# Side-chain replacements in a minibinder against YbeY

Our target is endoribonuclease YbeY from Acinetobacter baumannii.

Target sequence: MKISLSLQQDFQSPELELKRAQLKKIIETTLRHVGYKEDCEIGIACVDLEESHQLNLQYREKDKPTNALSFPSDIPEEVLPMLDALPLGDLVICIPVVLQEALEQKKTAQNHFAHLLVHGVLHLLGYDHETSDEDAEEMEGLEIEILAKLNIANPYQE

Starting minibinder: MKNPLVERLISQFNALDRILEKLEKKMKDDPEYIEAKDLEDYNLVVEVREEIKEKIDALVEKYEQ

Predicted structure:
Amino acid sequence: MKISLSLQQDFQSPELELKRAQLKKIIETTLRHVGYKEDCEIGIACVDLEESHQLNLQYREKDKPTNALSFPSDIPEEVLPMLDALPLGDLVICIPVVLQEALEQKKTAQNHFAHLLVHGVLHLLGYDHETSDEDAEEMEGLEIEILAKLNIANPYQE
Amino acid sequence: MKNPLVERLISQFNALDRILEKLEKKMKDDPEYIEAKDLEDYNLVVEVREEIKEKIDALVEKYEQ
């Protein structure tokens, strides 16, 4: 499986060093866990509070920053076989919110970011935690299992 | 100004454009082997590319106002 990662770091913090190889490992572990074996493309943009706020307002109608936004590919299913790699879409991750949440939840910034990345990839694949309690439990269960493969503790028990 | 969503849509537009180039080359180089599915695929990709271009144009205009 080849993962083409487009990483745009409009905001960086010394408290959270992001390495391409580690991000690709997290993404690959997530994809393999749910049965994907195909080559994939994914974009990750690391942004500040203002950019997160603007995007969250524009696309979700929420007037505040948020930790992560998922933007699935607009390519219809009929076109996907013609592409060399599956376009999963893009994740926009607000680094200041990640750092604040990690502090509040007593987690390392790296582990909290990894959880949000797993969560975002599952969203790009069509999993949803907002439609029912059963869907939220399924998605959380996947996250726990995937993070365990990455040697990261269950984020929902701490 | 680099809006990551505009950049994503531009990347998708370019990927679709590459598919069209491949299909056009096939039709030009091997016209005797053009199948009905090749024409259906071509028309579908043209339609999707136009939809993505409309989304790009709408986002660019909104940021300019």

Every structure here is predicted, and every binding outcome is computed from those structures rather than measured.

## 1. L20->V

We begin with L20->V in the binder's first helix, where the leucine has no lasting contact with the target. The mutant is predicted to leave binding about the same, so the starting design remains the parent, the best design so far and the one we build on. Valine makes no steady contact either. Binder L16 loses target I75 and binder V45 loses target V79, apparently at little cost.

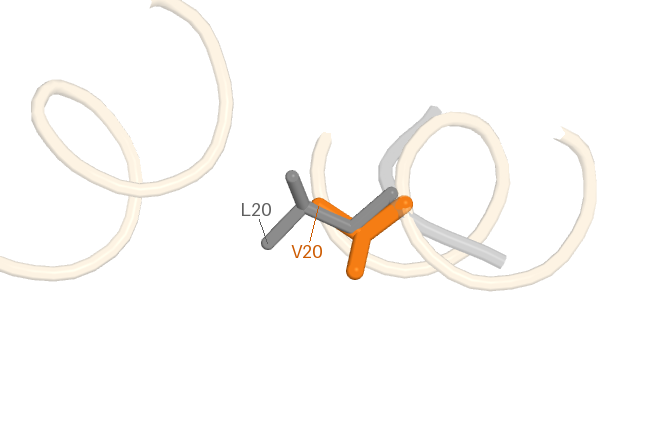
L20->V, with no target residue near enough to draw; in close-ups, the old side chain is gray, the new one orange and target residues blue. Dashes in these pictures mark polar contacts in a single prediction; the text counts only contacts that most of the models share.

## 2. A15->I and V48->A

Next we pair A15->I in the first helix with V48->A in the second. A15 only grazes target L83, while V48 rests against target P76. Predicted binding holds level, and we keep the parent. I15 reaches target I75 and A48 still meets P76, but binder L44 leaves target E78 and V79. Hydrophobic contact added in one place may offset what is lost in another.

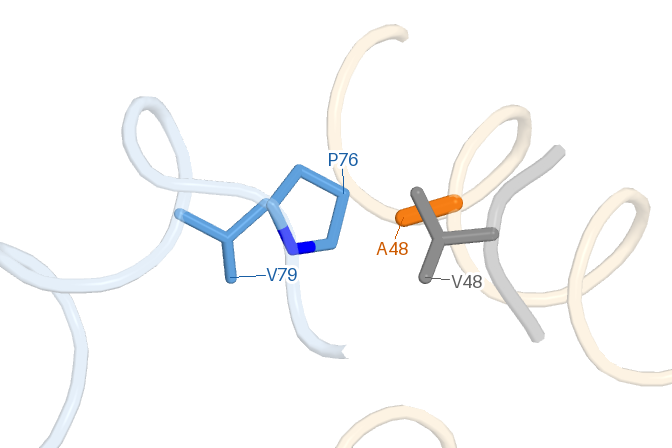
V48->A beside target P76 and V79.

## 3. P4->A and L44->I

Binder P4, early in the first helix, lies against target A45, and L44, in the second, against target E78 and V79. With P4->A and L44->I, we see no real change in predicted binding, and neither is kept. A4 trades its packing for a backbone hydrogen bond to target Q8, and I44 retains only E78. The backbone of binder M1 also bonds to target E51, so polar contacts may be compensating for lost packing.

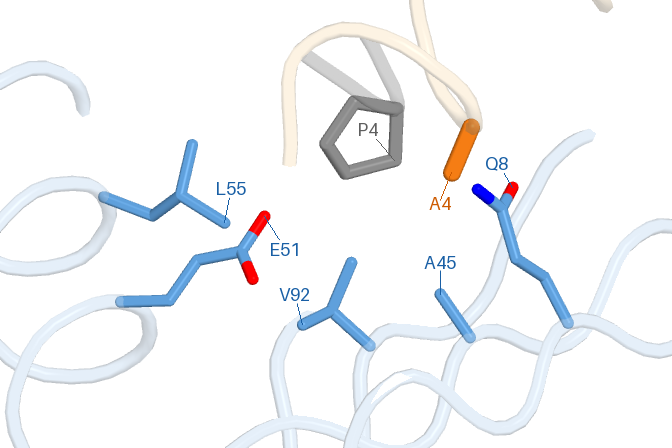
P4->A among target Q8, A45, E51, L55 and V92.

## 4. K2->E and L5->V

K2->E reverses the charge of a binder loop residue that brushes target Q8 and E51. L5->V shortens a first-helix side chain that sits against target Y59 and F71. The predicted effect is neutral, so the parent stands. E2 hardly reaches Q8, while V5 holds on to both aromatic rings. A smaller hydrophobic side chain seems adequate here, perhaps helped by binder P4 gaining target L55 and V92.

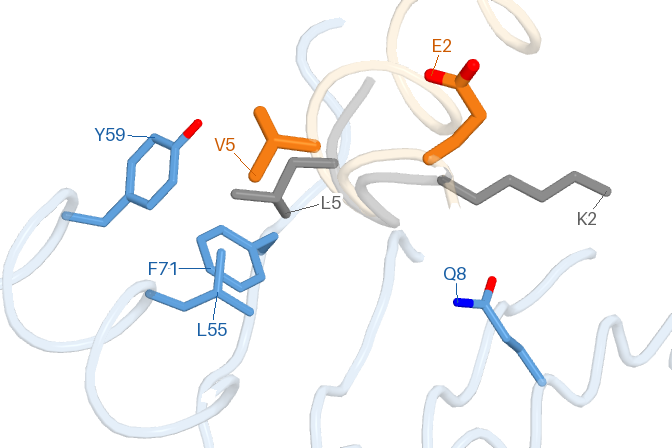
L5->V and K2->E with target Q8, L55, Y59 and F71.

## 5. L44->S and L59->V

Both replacements here, L44->S and L59->V, are in the binder's second helix. L44 leans on target E78 and V79, whereas L59 only skims target Q58 and Y59. The pair is predicted to diminish binding, and we discard it. The modelled complex is too uncertain for us to read new contacts. Putting a small polar serine beside V79 could plausibly cost hydrophobic packing, but we cannot separate that from the replacement at 59.

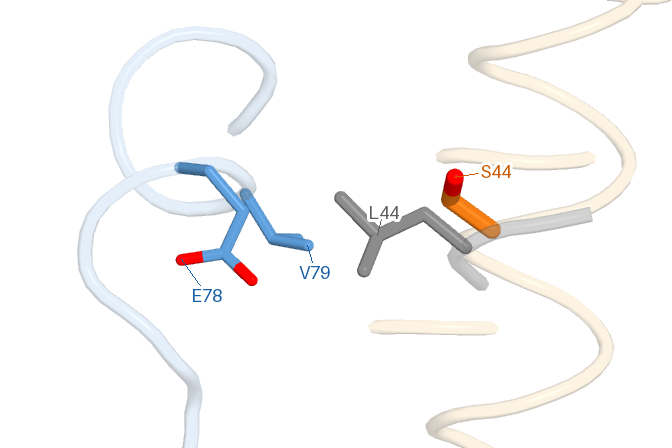
L44->S next to target E78 and V79.

## 6. K62->Y

Near the end of the binder's second helix, K62 has only glancing contact with target Q58. K62->Y brings neither a predicted gain nor a predicted loss, and the parent is unchanged. The tyrosine does settle against Q58, while binder V45 loses target M82. An extra contact, then, need not improve the design as a whole.

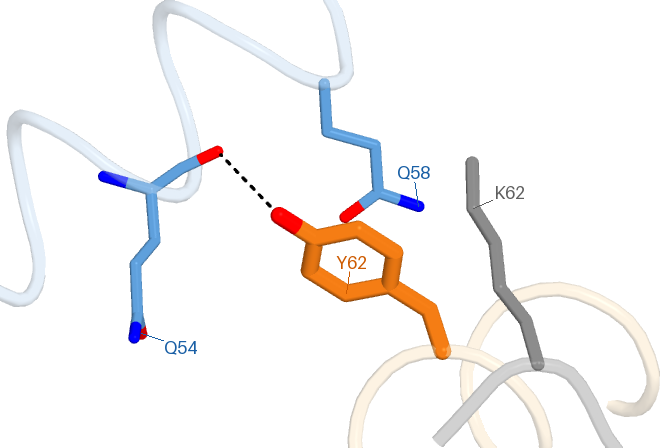
K62->Y near target Q54 and Q58.

## 7. P4->H and D41->M

Now consider P4->H with D41->M. Binder P4 touches target A45, and D41, in the second helix, touches target M82. Binding is predicted to stay much as it was, and we pass over this mutant. H4 hydrogen-bonds to target Q8 and D90, and M41 spreads across target E78, V79 and M82. However, binder L44 gives up E78 and binder V45 gives up M82, so the methionine may largely be taking over its neighbours' work.

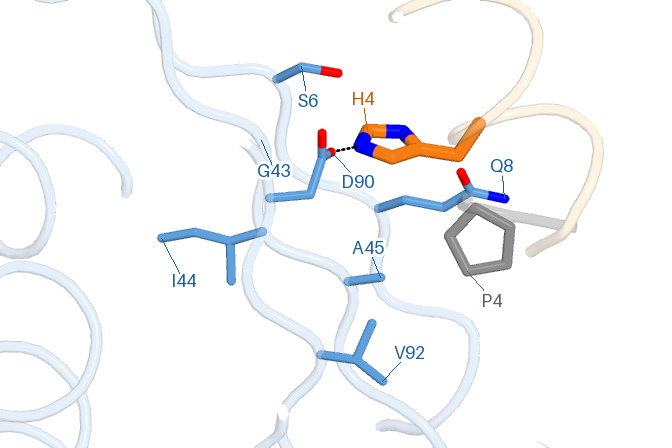
P4->H with target S6, Q8, G43, I44, A45, D90 and V92.

## 8. K2->R and P4->I

At the binder's N-terminal end we make K2->R and P4->I. The lysine lightly touches target Q8 and E51, and the proline meets target A45. This mutant is predicted to boost binding and becomes the parent. R2 has no persistent target contact, and I4 stays against A45. Further along, binder R8 gains contact with target F71 and a hydrogen bond to the backbone of P72, while binder Q12 bonds to the backbone of target D74. The first helix may be seated better, though we cannot credit either replacement alone.

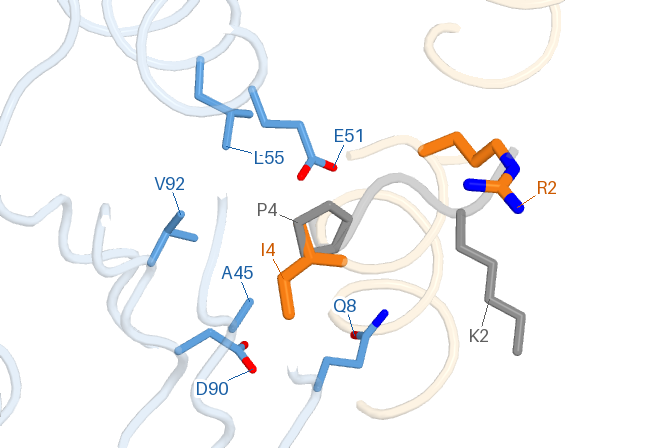
P4->I and K2->R with target Q8, A45, E51, L55, D90 and V92.

## 9. D41->N and V45->I

Back in the second helix, binder D41 contacts target M82, and V45 contacts target V79 and M82. D41->N with V45->I gives a predicted loss, so both are dropped. The new side chains keep the same partners, and local contacts do not explain the result. Elsewhere, binder R8 loses its hydrogen bond to the target P72 backbone and binder Q12 loses one to target D74, which may reflect a small shift of the whole binder.

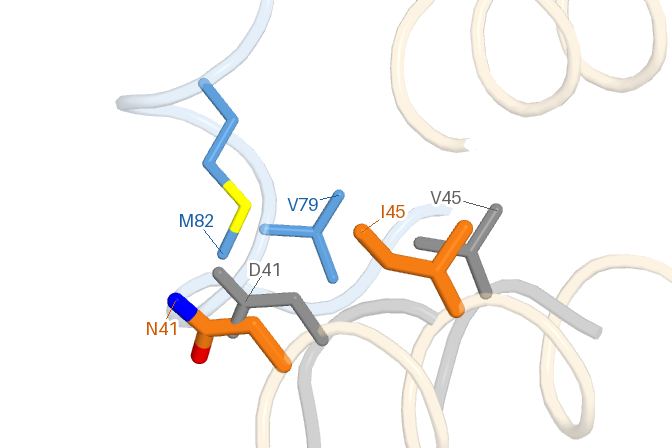
V45->I and D41->N facing target V79 and M82.

## 10. L5->F

In this parent, binder L5 nestles among target L55, Y59 and F71. We make L5->F, and predicted binding scarcely moves, so the leucine stays. The phenylalanine meets target F71 and D90, while binder R8 loses its links to target F71, P72 and D74 and picks up G89. The site seems able to accommodate a larger hydrophobic group by rearranging, with no net benefit.

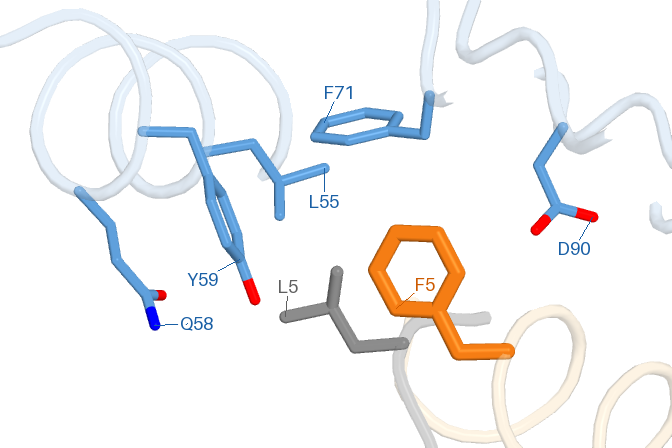
L5->F among target L55, Q58, Y59, F71 and D90.

## 11. I19->L

I19->L changes only the branching of a first-helix side chain that lies against target M82 and L83. The result is a predicted gain, and this mutant is our new parent. L19 keeps both partners; binder L16 regains target I75, and binder V45 loses M82. Leucine generally suits a helix better than isoleucine does, and its shape may fit this hydrophobic surface more comfortably.

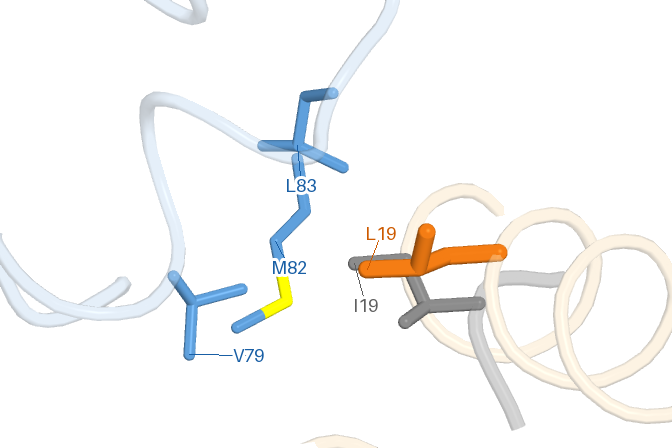
I19->L against target V79, M82 and L83.

## 12. L5->H

Binder L5 now rests on target L55 and F71, and we try L5->H. This is predicted to diminish binding sharply, and we retain the parent. Histidine leaves both partners and only grazes target Y59, while binder Q12 loses a hydrogen bond to target D74. Since valine and phenylalanine were tolerated, the likely problem is the polarity of histidine in a hydrophobic site.

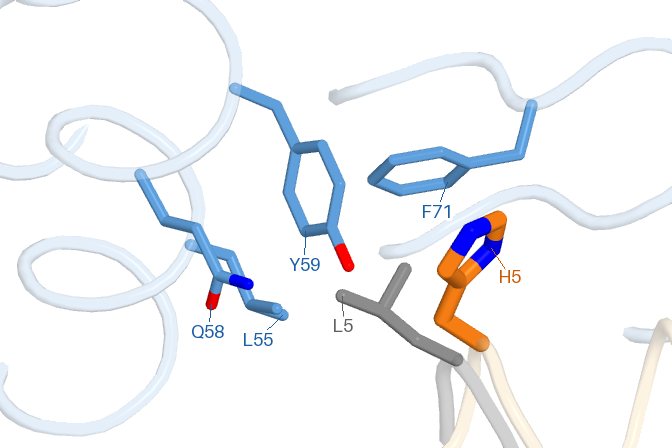
L5->H with target L55, Q58, Y59 and F71.

## 13. A15->K and Y63->L

Here we combine A15->K in the first helix with Y63->L at the end of the second. A15 has slight contact with target L83, and Y63 hydrogen-bonds to target Q58. Together they are predicted to boost binding, and both pass into the new parent. K15 forms a salt bridge with target E41 and lies along L83, which binder L19 relinquishes. L63 rests against Q58, which now hydrogen-bonds to binder N3. Lysine probably suits this spot because its tip can pair with an acid while its stem covers a leucine, though L63 may share the credit.

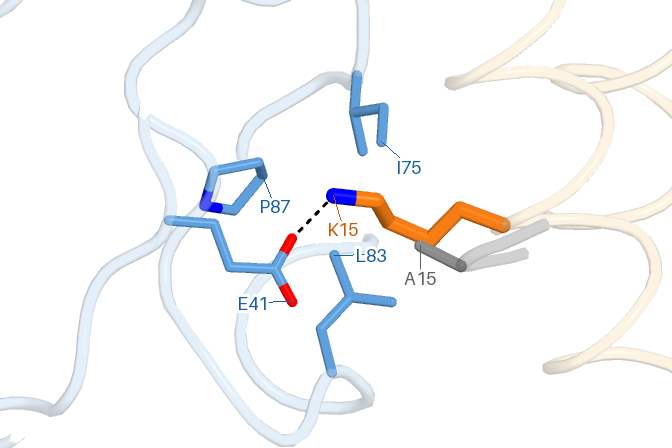
A15->K with target E41, I75, L83 and P87.

## 14. L5->I and K15->A

Binder L5 contacts target L55 and F71, and K15 engages target E41 and L83. Making L5->I and K15->A produces a predicted loss, so the parent carries on. I5 keeps leucine's partners and adds target Y59, but A15 cannot form the salt bridge and hardly reaches L83. The bond from binder N3 to target Q58 also disappears. Removing the lysine is a plausible cause, although the isoleucine may contribute.

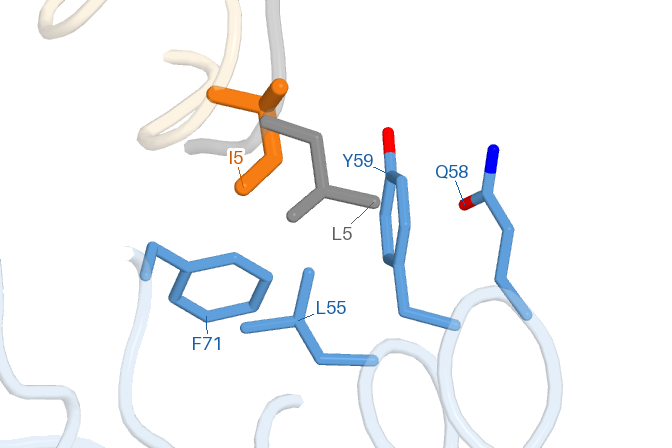
L5->I beside target L55, Q58, Y59 and F71.

## 15. E7->Q

E7->Q removes a negative charge from the binder's first helix, where the glutamate just brushes target Q8. Predicted binding is essentially unchanged, and we keep E7. Glutamine makes the same marginal contact, which suggests that this position is too peripheral for its charge to matter much.

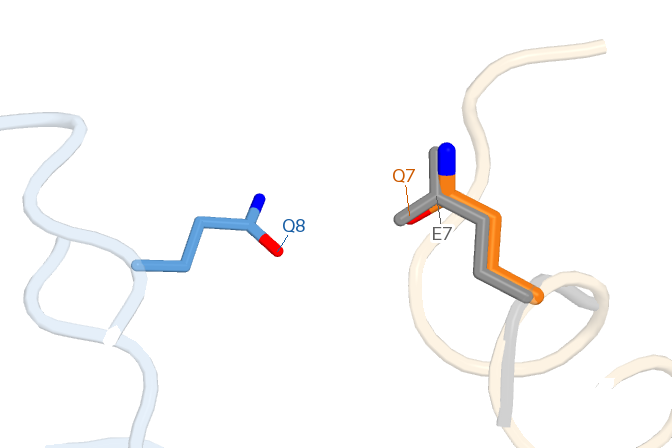
E7->Q near target Q8.

## 16. Q12->E

Q12->E adds a negative charge to the first helix. Binder Q12 lies against target D74 and hydrogen-bonds to both its side chain and its backbone. The replacement is predicted to diminish binding, and we leave it out. E12 keeps the backbone bond, gains a bond to target S73 and touches I75, but it puts a negative charge close to that of D74. Repulsion, along with the loss of glutamine's hydrogen-bond donor, probably outweighs the new contacts.

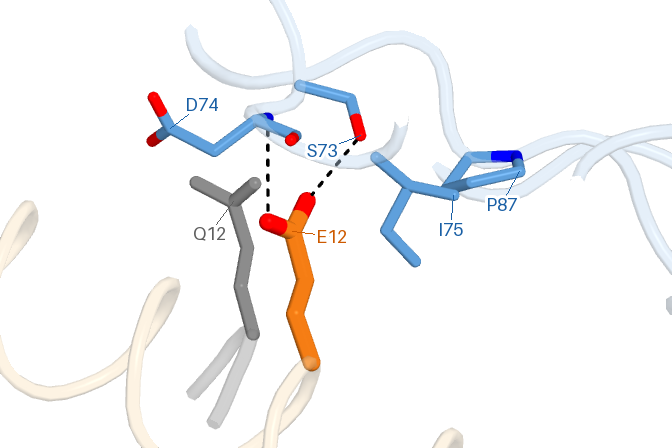
Q12->E with target S73, D74, I75 and P87.

## What YbeY asks of a binder

Our best design is mutant 13, carrying K2->R, P4->I, A15->K, I19->L and Y63->L. It shows a large predicted gain over the start, and its interface is modelled with confidence.

Final sequence: MRNILVERLISQFNKLDRLLEKLEKKMKDDPEYIEAKDLEDYNLVVEVREEIKEKIDALVEKLEQ

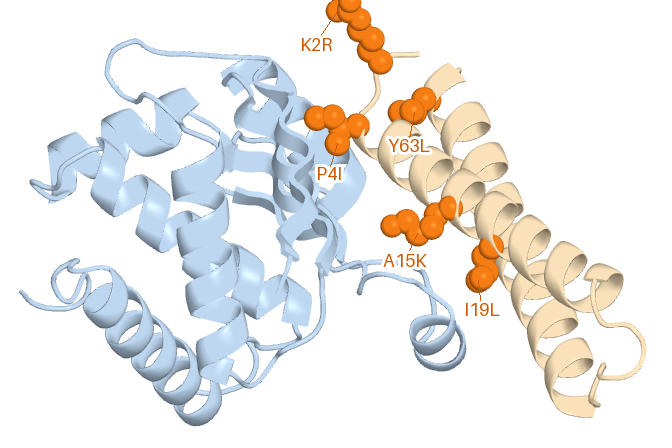
The whole final complex, with the target in pale blue, the binder in pale orange and side chains that differ from the start as orange spheres.

The predictions favor hydrophobic side chains at two patches. At one, binder I4 and L5 cover target L55 and F71, and position 5 tolerates some variation in size. At the other, binder L16, L19, L44, V45 and V48 cover target I75, P76, V79 and M82, with leucine preferred over isoleucine at 19.

Around these patches, the predictions favor positive charges and hydrogen-bond donors facing the target's acids. Binder R8 pairs with target D74 and D90, K15 with E41, K22 with D84, and K55 with D74, while the neutral amide of binder Q12 also bonds to D74. The roles of R8, K22 and K55 are read from the structure alone, since we never replace them.

The clearest things to avoid are polar histidine at binder position 5 and a negative charge at 12. The pairs L44->S with L59->V, D41->N with V45->I, and L5->I with K15->A also bring predicted losses. What the predictions favor is a binder that keeps both hydrophobic patches covered and preserves the polar network around target D74.